Biochemist: The target is a DUF1905 domain-containing protein from an unclassified Cryobacterium: MPRFTTNLLQNGNNVGIVIPDAVVAELGGGDAVEVTIVRDDEPREVEVPPTLALALAEDSDATAAWNRLSYSRRKEYARAIADAKGDDTRARRVGKTIADLRGVS

The starting antibody Fv is: VH: EVQLQQSGVELVRAGSSVKMSCKASGYTVTFLGMNWVKQRPGQGLEWIGYNFGLLDFTTYNEKFKGKTTLTVDKSSNTAYMQLRSLTSEDSAVYFCAREFERKPETDEDYWGQGTTLTVSS VL: DIQMTQIPSSLSASLGDRVSISCRASQDVKYDLNWYQQKPDGTIKLLIYFGDYLASGVPSRFSGSGSGTDYSLTISNLEQEDIATYFCQQDDDSPATFGGGTKLEIK

Folding the sequences together gives this model.
């Protein structure tokens, strides 16, 4: 069963979707199909903790590395910083995150 | 090549203050955190505190709060540690150590050579 | 503060031996445990980070293991250059804390 994500398109009074060529090839032409459409509510953005955001704003190399991270890696760093019990530990975890990011290039 | 060059041996009187330096080369000192570590003769290592110059953030081991001030000077690319109200308990070797990168391909570690402080009565 | 208990405090072994050093934390440090080597001239370098990752340039005869509160450093095929004092350190929670050290001597 093929599954894909796409955007709703407006064309005058009509609304539609474009089915990827690979999905069309898998299904075959000419047959009736049942289509299930659901809103894709899965988050793709990670809320950047404030102290990390400040550090990234001052360090373009680290920001570039941050933006190249996978969603799961960004989430791990953000969770570790957010879960710190005190400000001292949080700042240390931000410092470690920046060091890791500068090492990725 | 990254290097941390610490200031030389210090012999100072009890009750006075001293300011030690840790000059970085090969990178900009404010972009990575700097740790400071104390080692008394024949004893283990104690973490003193941490300065992250980019955010002007400093945190101290509570044991050393009030005794120490950690600063960084971007123009000279040098980190500093000041110790005040010196006693014989402050006689030790003091190290600066840069935050290491925790990636397998870039996990380089940089420690200064240490500054020996002797406090005389 | 997280207390780090390191045993033994000193160790005497022969060239070629396999030795292990134990480090116990007073609470889970989530693998954020490092091992350092201090040579007799006082210089310090990182050996193992995050529990079991070998630092760059460190011989593979050094290895780390453990989890939670209990970690170990193992040195296989002991060599003369391994004469040093070894320290564990947690950096999971501030302040960072070190074990008391293990002084290794070769007979």
């Amino acid at each position: 069963m093929p599954r894909f994500t796409t955007n709703l398109l407006q064309n005058g009074n009509n609304v539609g979707i474009v089915i990827p060529d690979a999905v069309v090839a898998e299904l075959g032409g000419g047959d009736a199909v049942e289509v299930t459409i659901v809103r894709d509510d899965e988050p793709r953005e990670v809320e950047v903790p404030p102290t990390l955001a400040l550090a990234l704003a001052e360090d373009s190399d680290a920001t570039a590395a941050w933006n190249r991270l996978s969603y799961s890696r960004r989430k791990e760093y953000a969770r570790a910083i957010a879960d710190a019990k005190g400000d001292d530990t949080r700042a240390r975890r931000v410092g470690k995150t920046i060091a890791d990011l500068r090492g990725v290039s | 090549e990254v290097q941390l060059q610490q200031s030389g041996v210090e012999l100072v009187r009890a009750g006075s203050s001293v300011k030690m330096s840790c000059k970085a080369s090969g990178y900009t000192v404010t972009f990575l955190g700097m740790n400071w570590v104390k080692q008394r003769p024949g004893q283990g290592l104690e973490w003193i505190g941490y300065n992250f110059g980019l955010l002007d953030f400093t945190t101290y081991n509570e044991k050393f709060k009030g005794k120490t001030t950690l600063t960084v000077d971007k123009s000279s690319n040098t980190a500093y540690m000041q110790l005040r109200s010196l006693t014989s308990e402050d006689s030790a070797v003091y190290f600066c150590a840069r935050e290491f990168e925790r990636k397998p391909e870039t996990d380089e570690d940089y420690w200064g050579q240490g500054t020996t402080l002797t406090v005389s009565s | 503060d997280i207390q780090m208990t390191q045993i033994p405090s000193s160790l005497s072994a022969s060239l070629g031996d396999r030795v292990s050093i134990s480090c116990r934390a007073s609470q889970d440090v989530k693998y954020d445990l490092n091992w350092y080597q201090q040579k007799p001239d006082g210089t310090i370098k990182l050996l193992i980070y995050f529990g079991d990752y070998l630092a760059s340039g460190v011989p593979s005869r050094f290895s780390g293991s453990g989890s939670g509160t209990d970690y170990s450093l193992t040195i296989s095929n002991l060599e003369q250059e391994d004469i040093a004092t070894y320290f564990c350190q947690q950096d999971d929670d501030s302040p960072a804390t070190f074990g008391g050290g293990t002084k290794l001597e070769i007979k």

Structural biologist: Every structure and every effect of a mutation here is a computed prediction, not a measurement.

Biochemist: Numbering sequentially along each chain, the first mutant has leucine in place of heavy Tyr50, asparagine in place of light Asp32 and glutamate in place of light Asp93. What happens to the bound state?

Structural biologist: It is predicted to be greatly destabilised, so the starting design remains our reference. There, heavy Tyr50 rests against target Arg92, light Asp32 forms a salt bridge with target Lys96, and light Asp93 hydrogen-bonds to target Thr89. The mutant cannot be placed reliably, and the blame cannot be divided among its mutations.

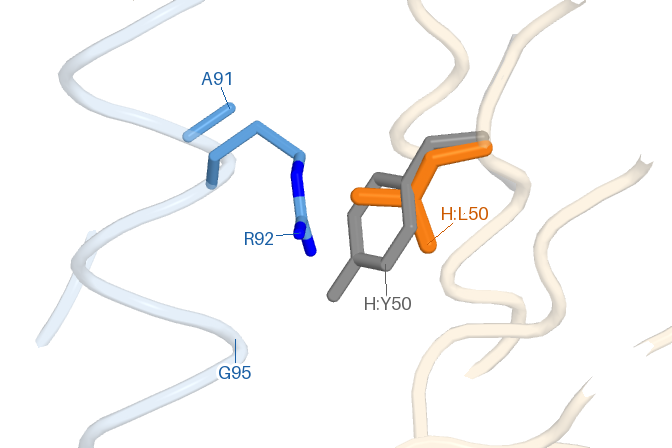
Leucine (orange) in place of heavy Tyr50 (gray), overlaid on the reference pose, with target Ala91, Arg92 and Gly95 (blue). Here and below, any dashes link polar atoms that lie close in one sampled model; the text goes by what most predictions agree on, which may be fewer bonds.

Biochemist: Does valine in place of heavy Glu99 make a better binder?

Structural biologist: No, a far poorer one is predicted. Heavy Glu99 pairs with target Arg92 and lies against target Lys96 and Ala99. The mutant's position is uncertain, but valine presumably leaves this basic patch short of a countercharge.

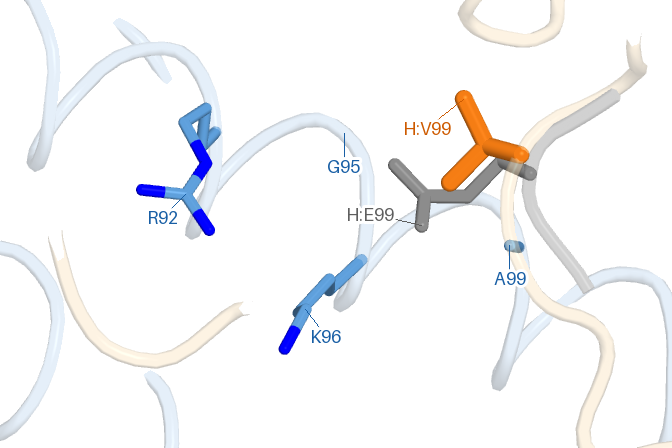
Valine in place of heavy Glu99, with target Arg92, Gly95, Lys96 and Ala99.

Biochemist: Is valine in place of heavy Lys103 likely to hurt the interaction?

Structural biologist: Yes, it is expected to hurt badly, leaving no dependable pose. The lysine sits near the like charge of target Arg73, but also touches target Asp100. Having a long, positive side chain beside that acid may outweigh the repulsion.

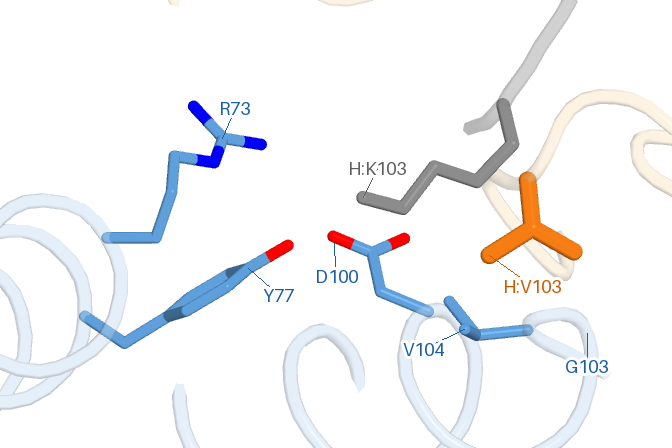
Valine in place of heavy Lys103, with target Arg73, Tyr77 and Asp100.

Biochemist: Would glutamate in place of heavy Leu32 improve our hit?

Structural biologist: No, it is a predicted setback. The leucine nestles against target Ala99 and Arg102. An acid might seem to suit the arginine, but this spot probably prefers nonpolar packing. The mutant's own contacts are unresolved.

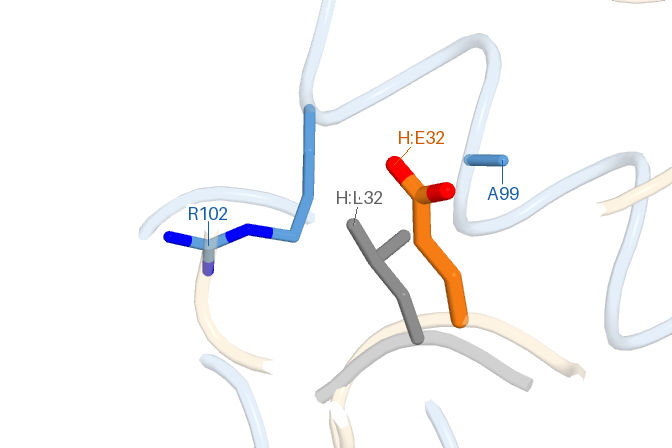
Glutamate in place of heavy Leu32, with target Ala99 and Arg102.

Biochemist: How does serine in place of heavy Asp107 affect the bound state?

Structural biologist: The modelled complex is greatly stabilised, and this mutant becomes the reference. Neither residue at this CDR-H3 position keeps a lasting contact with the target, and heavy Thr106 even loses its packing against target Gly103, so the contacts don't explain the gain. Removing the charge may change how the loop settles.

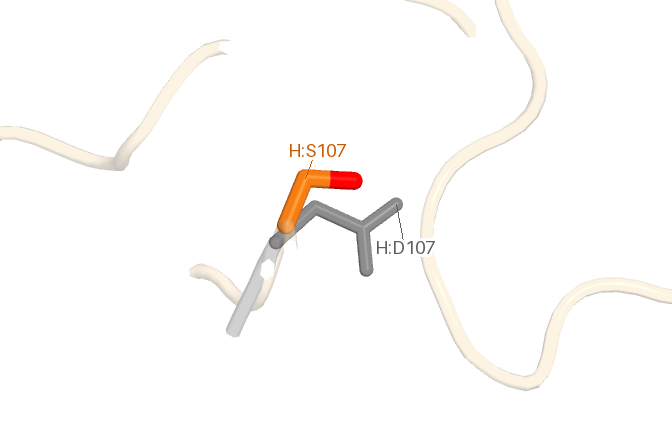
Serine in place of heavy Asp107, with no target residue near enough to draw.

Biochemist: Is the version with leucine in place of heavy Phe100 a better binder than that reference?

Structural biologist: No, it is computed to be much poorer. The phenylalanine only grazes target Ala99 and Asp100, and leucine still brushes the alanine. Nearby, heavy Arg102 loses its packing against target Lys96, while heavy Lys103 meets target Gly103. I suspect the ring supports the shape of CDR-H3.

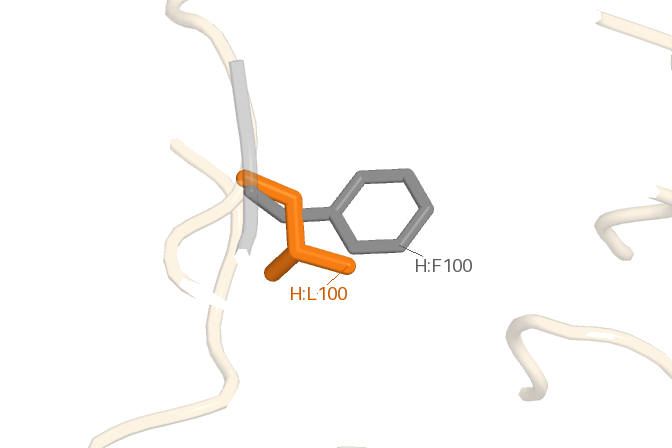
Leucine in place of heavy Phe100, with no target residue near enough to draw.

Biochemist: Would it hurt to combine leucine in place of heavy Phe100, lysine in place of light Tyr31 and aspartate in place of light Ser94?

Structural biologist: Yes, severe harm is predicted, with no trustworthy placement. In the reference, light Tyr31 has no stable partner, while light Ser94 touches target Asp88 and makes a backbone hydrogen bond to target Thr89. The new aspartate could repel target Asp88, but the leucine is already very damaging alone, so neither light mutation can be judged.

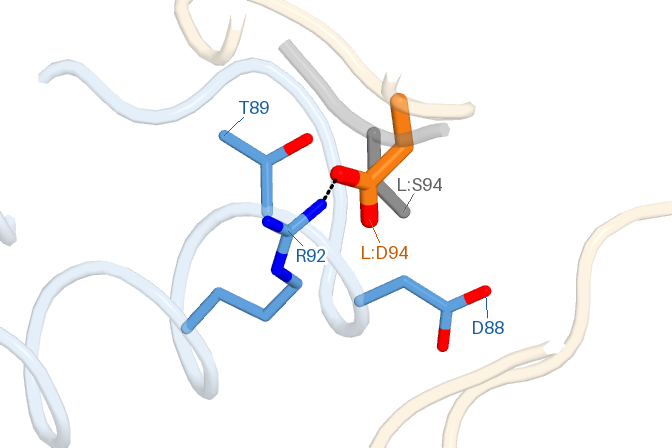
Aspartate in place of light Ser94, with target Asp88, Thr89 and Arg92.

Biochemist: Would we gain from glutamine in place of heavy Glu101, serine in place of light Lys30 and threonine in place of light Ser94?

Structural biologist: Yes, it is a predicted improvement, and all three enter the reference. Heavy Glu101 touches target Gly103, whereas glutamine hydrogen-bonds to the backbone of target Ala99 and lies against that residue and target Val104. Light Ser30 has no regular contact, but the mutation removes a positive charge near target Arg93. Light Thr94 keeps the serine's contacts and adds hydrogen bonds to target Thr89 and Arg92.

Target Arg92 also gains packing from heavy Trp47 and Thr59 and a backbone hydrogen bond from light Asp93, while losing its salt bridge with heavy Glu99. Heavy Leu32 parts from target Arg102. Any of the mutations could account for the benefit.

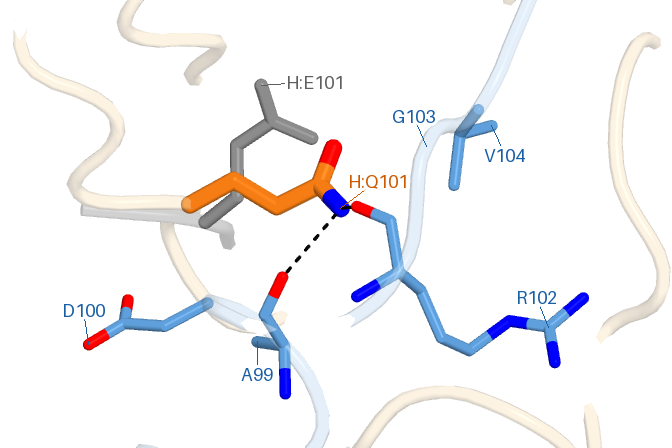
Glutamine in place of heavy Glu101, with target Ala99, Gly103 and Val104.

Biochemist: What does tyrosine in place of heavy Thr59 do to the bound state?

Structural biologist: It strongly destabilises the predicted complex. The threonine hydrogen-bonds to target Asp88 and fits against both that residue and target Arg92. No clear pose emerges with tyrosine, whose ring is probably too large for the space.

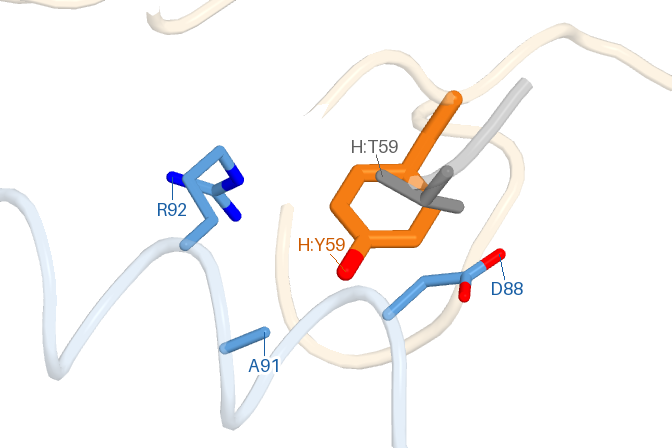
Tyrosine in place of heavy Thr59, with target Asp88, Ala91 and Arg92.

Biochemist: Do we get a better binder with proline in place of heavy Phe57?

Structural biologist: No, predicted binding is far poorer. The phenylalanine lies on target Asp88 and Ala91. With proline, the antibody adopts a different pose, in which that position merely skims target Ala80. Losing the ring and constraining the CDR-H2 backbone could each contribute.

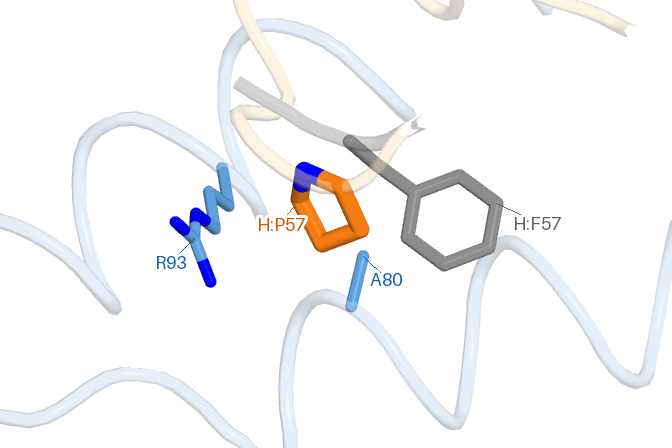
Proline in place of heavy Phe57, with the reference binder overlaid on the mutant's pose and target Ala80 and Arg93 drawn.

Biochemist: Is harm likely from phenylalanine in place of heavy Gln101, glutamate in place of light Gln27 and tyrosine in place of light Asp91?

Structural biologist: Yes, a large loss is expected, and the docking is uncertain. Heavy Gln101 hydrogen-bonds to the backbone of target Ala99, and light Asp91 forms salt bridges with target Arg92 and Lys96. Their aromatic replacements cannot make those bonds. Light Gln27 scarcely reaches target Lys85, so it seems a less likely cause, though this mutant isolates nothing.

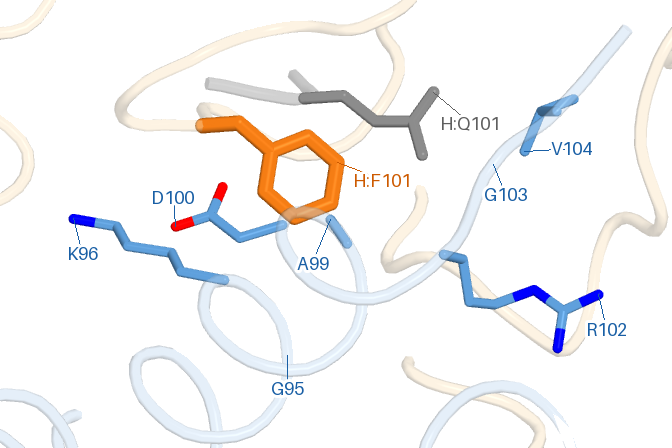
Phenylalanine in place of heavy Gln101, overlaid on the reference pose, with target Ala99, Arg102 and Val104.

Biochemist: Would switching to arginine in place of heavy Phe52, leucine in place of heavy Phe57 and asparagine in place of heavy Arg102 improve our hit?

Structural biologist: No, it is a major computed setback, without a settled pose. Heavy Phe52 covers target Gly95 and Ile98, and heavy Phe57 covers target Asp88 and Ala91. Heavy Arg102 leans on target Lys96 and holds target Asp100 through a salt bridge and a backbone hydrogen bond. Putting charge on a nonpolar surface, losing a ring or breaking the ion pair could each be costly.

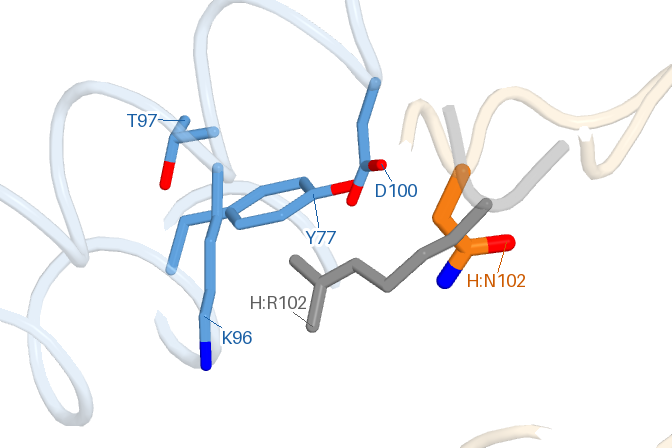
Asparagine in place of heavy Arg102, overlaid on the reference pose, with target Tyr77, Lys96 and Asp100.

Biochemist: How does the bound state respond to phenylalanine in place of heavy Leu32?

Structural biologist: It is stabilised in the prediction, making this the reference. Leucine now reaches only target Ala99, whereas the ring also reaches target Arg102. Given the poorer result with glutamate, a broad nonpolar surface appears to suit this spot.

Elsewhere, heavy Glu99 leaves target Gly95 and forms a salt bridge with target Lys96, which loses its bridge to light Asp32 and its backbone hydrogen bond from light Asp91. Heavy Lys103 gains packing against target Asp100.

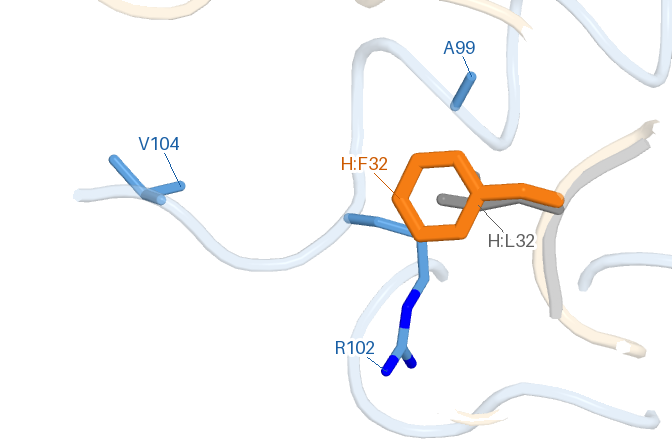
Phenylalanine in place of heavy Leu32, with target Ala99, Arg102 and Val104.

Biochemist: Is the mutant with asparagine in place of heavy Gln101 the better binder?

Structural biologist: No, they are predicted to be on par, so glutamine stays. The shorter amide still touches target Ala99 but gives up hydrogen bonds to the backbone of target Ala99 and Arg102. Heavy Phe52 picks up target Val94, and heavy Glu99 trades its bridge to target Lys96 for contact with target Gly95. The lost bonds seem either dispensable or compensated.

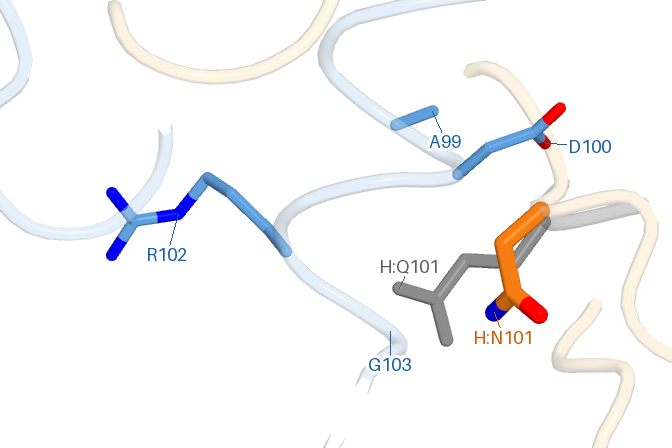
Asparagine in place of heavy Gln101, with target Ala99, Asp100 and Arg102.

Biochemist: Will aspartate in place of light Tyr31 hurt the interaction?

Structural biologist: No, modelled binding stays about the same, and the reference stands. The tyrosine now lies along target Asn11, Gly12 and Asn13, while aspartate makes no persistent contact. That packing apparently adds little.

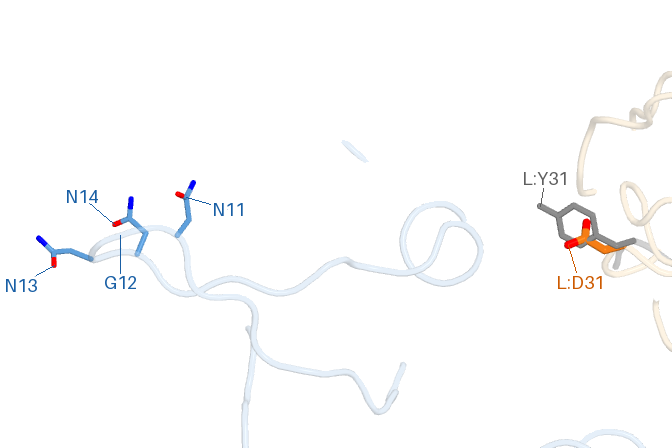
Aspartate in place of light Tyr31, with target Asn11, Gly12 and Asn13.

Biochemist: Would glycine in place of light Gln27 be an improvement?

Structural biologist: No, it is predicted to be a lateral change and isn't kept. A glancing contact with target Lys85 disappears, as does the salt bridge between heavy Glu99 and target Lys96, suggesting that neither is essential.

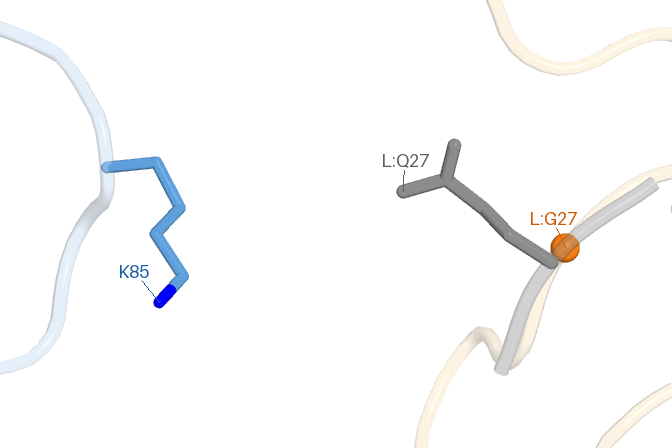
Glycine in place of light Gln27, with target Lys85.

Biochemist: What is the impact of lysine in place of light Tyr31 on the bound state?

Structural biologist: Its computed stability is essentially unaltered, so tyrosine remains. Like aspartate, lysine lets go of target Asn11, Gly12 and Asn13. With either charge tolerated, this position looks peripheral.

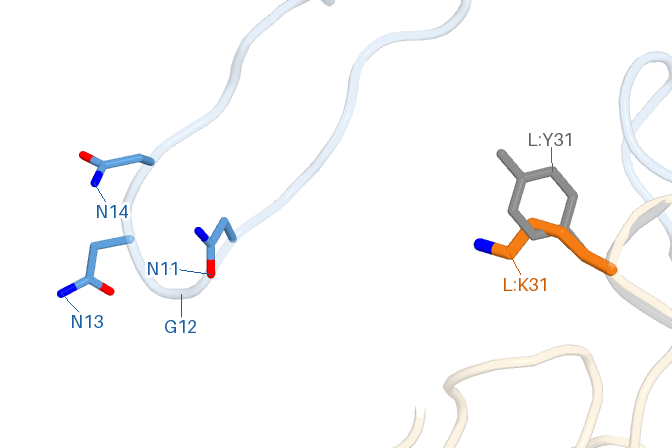
Lysine in place of light Tyr31, with target Asn11, Gly12 and Asn13.

Biochemist: Does asparagine in place of light Tyr53 give a better binder?

Structural biologist: No, the predictions put them level, and the reference is unchanged. A faint contact with target Asn13 gives way to one with target Gln10, and probably neither matters much.

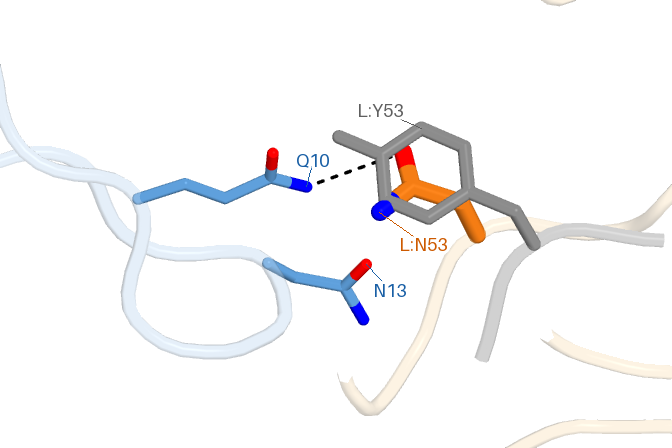
Asparagine in place of light Tyr53, with target Gln10 and Asn13.

Biochemist: Which design comes out best overall?

Structural biologist: The one with phenylalanine in place of heavy Leu32, glutamine in place of heavy Glu101, serine in place of heavy Asp107, serine in place of light Lys30 and threonine in place of light Ser94. It is predicted to bind far better than the start, with a confidently modelled interface.

Its sequence is: VH: EVQLQQSGVELVRAGSSVKMSCKASGYTVTFFGMNWVKQRPGQGLEWIGYNFGLLDFTTYNEKFKGKTTLTVDKSSNTAYMQLRSLTSEDSAVYFCAREFQRKPETSEDYWGQGTTLTVSS VL: DIQMTQIPSSLSASLGDRVSISCRASQDVSYDLNWYQQKPDGTIKLLIYFGDYLASGVPSRFSGSGSGTDYSLTISNLEQEDIATYFCQQDDDTPATFGGGTKLEIK

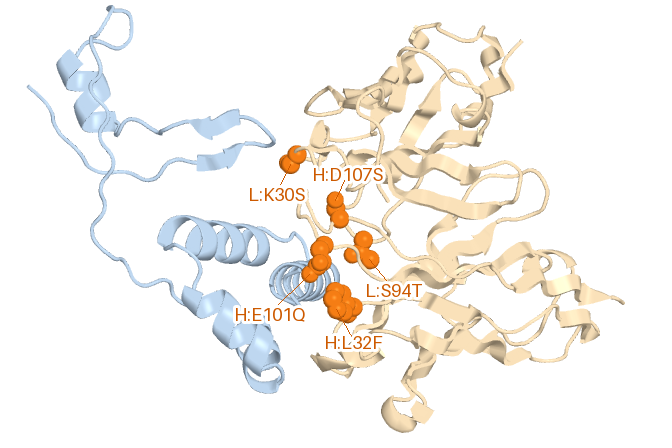
The whole final complex, with the target pale blue, the binder pale orange and side chains that differ from the start as orange spheres.

Biochemist: So what does this target want from a binder?

Structural biologist: The predictions favour a binder that follows the largely helical stretch from target Asp88 to Arg102 and complements its charges. That means acids at light 91, light 92 and heavy 99 facing target Arg92, Arg93 and Lys96, and basic residues at heavy 102 and 103 beside target Asp100. Aromatic rings at heavy 32, 50, 52 and 57 supply packing, and compact threonines at heavy 59 and light 94 hydrogen-bond around target Asp88 and Thr89. Single mutations support the choices at heavy 32, 57, 59, 99 and 103, while the others rest on contacts or combined mutations.

In CDR-H3, the predictions also favour phenylalanine at heavy 100 and serine at heavy 107 despite little or no direct contact, and accept either amide at heavy 101. Light 27, 31 and 53 look tolerant. The changes they disfavour are an acid at heavy 32 or 107, proline at heavy 57, a bulky ring at heavy 59, leucine at heavy 100, and trading the charge at heavy 99 or 103 for valine.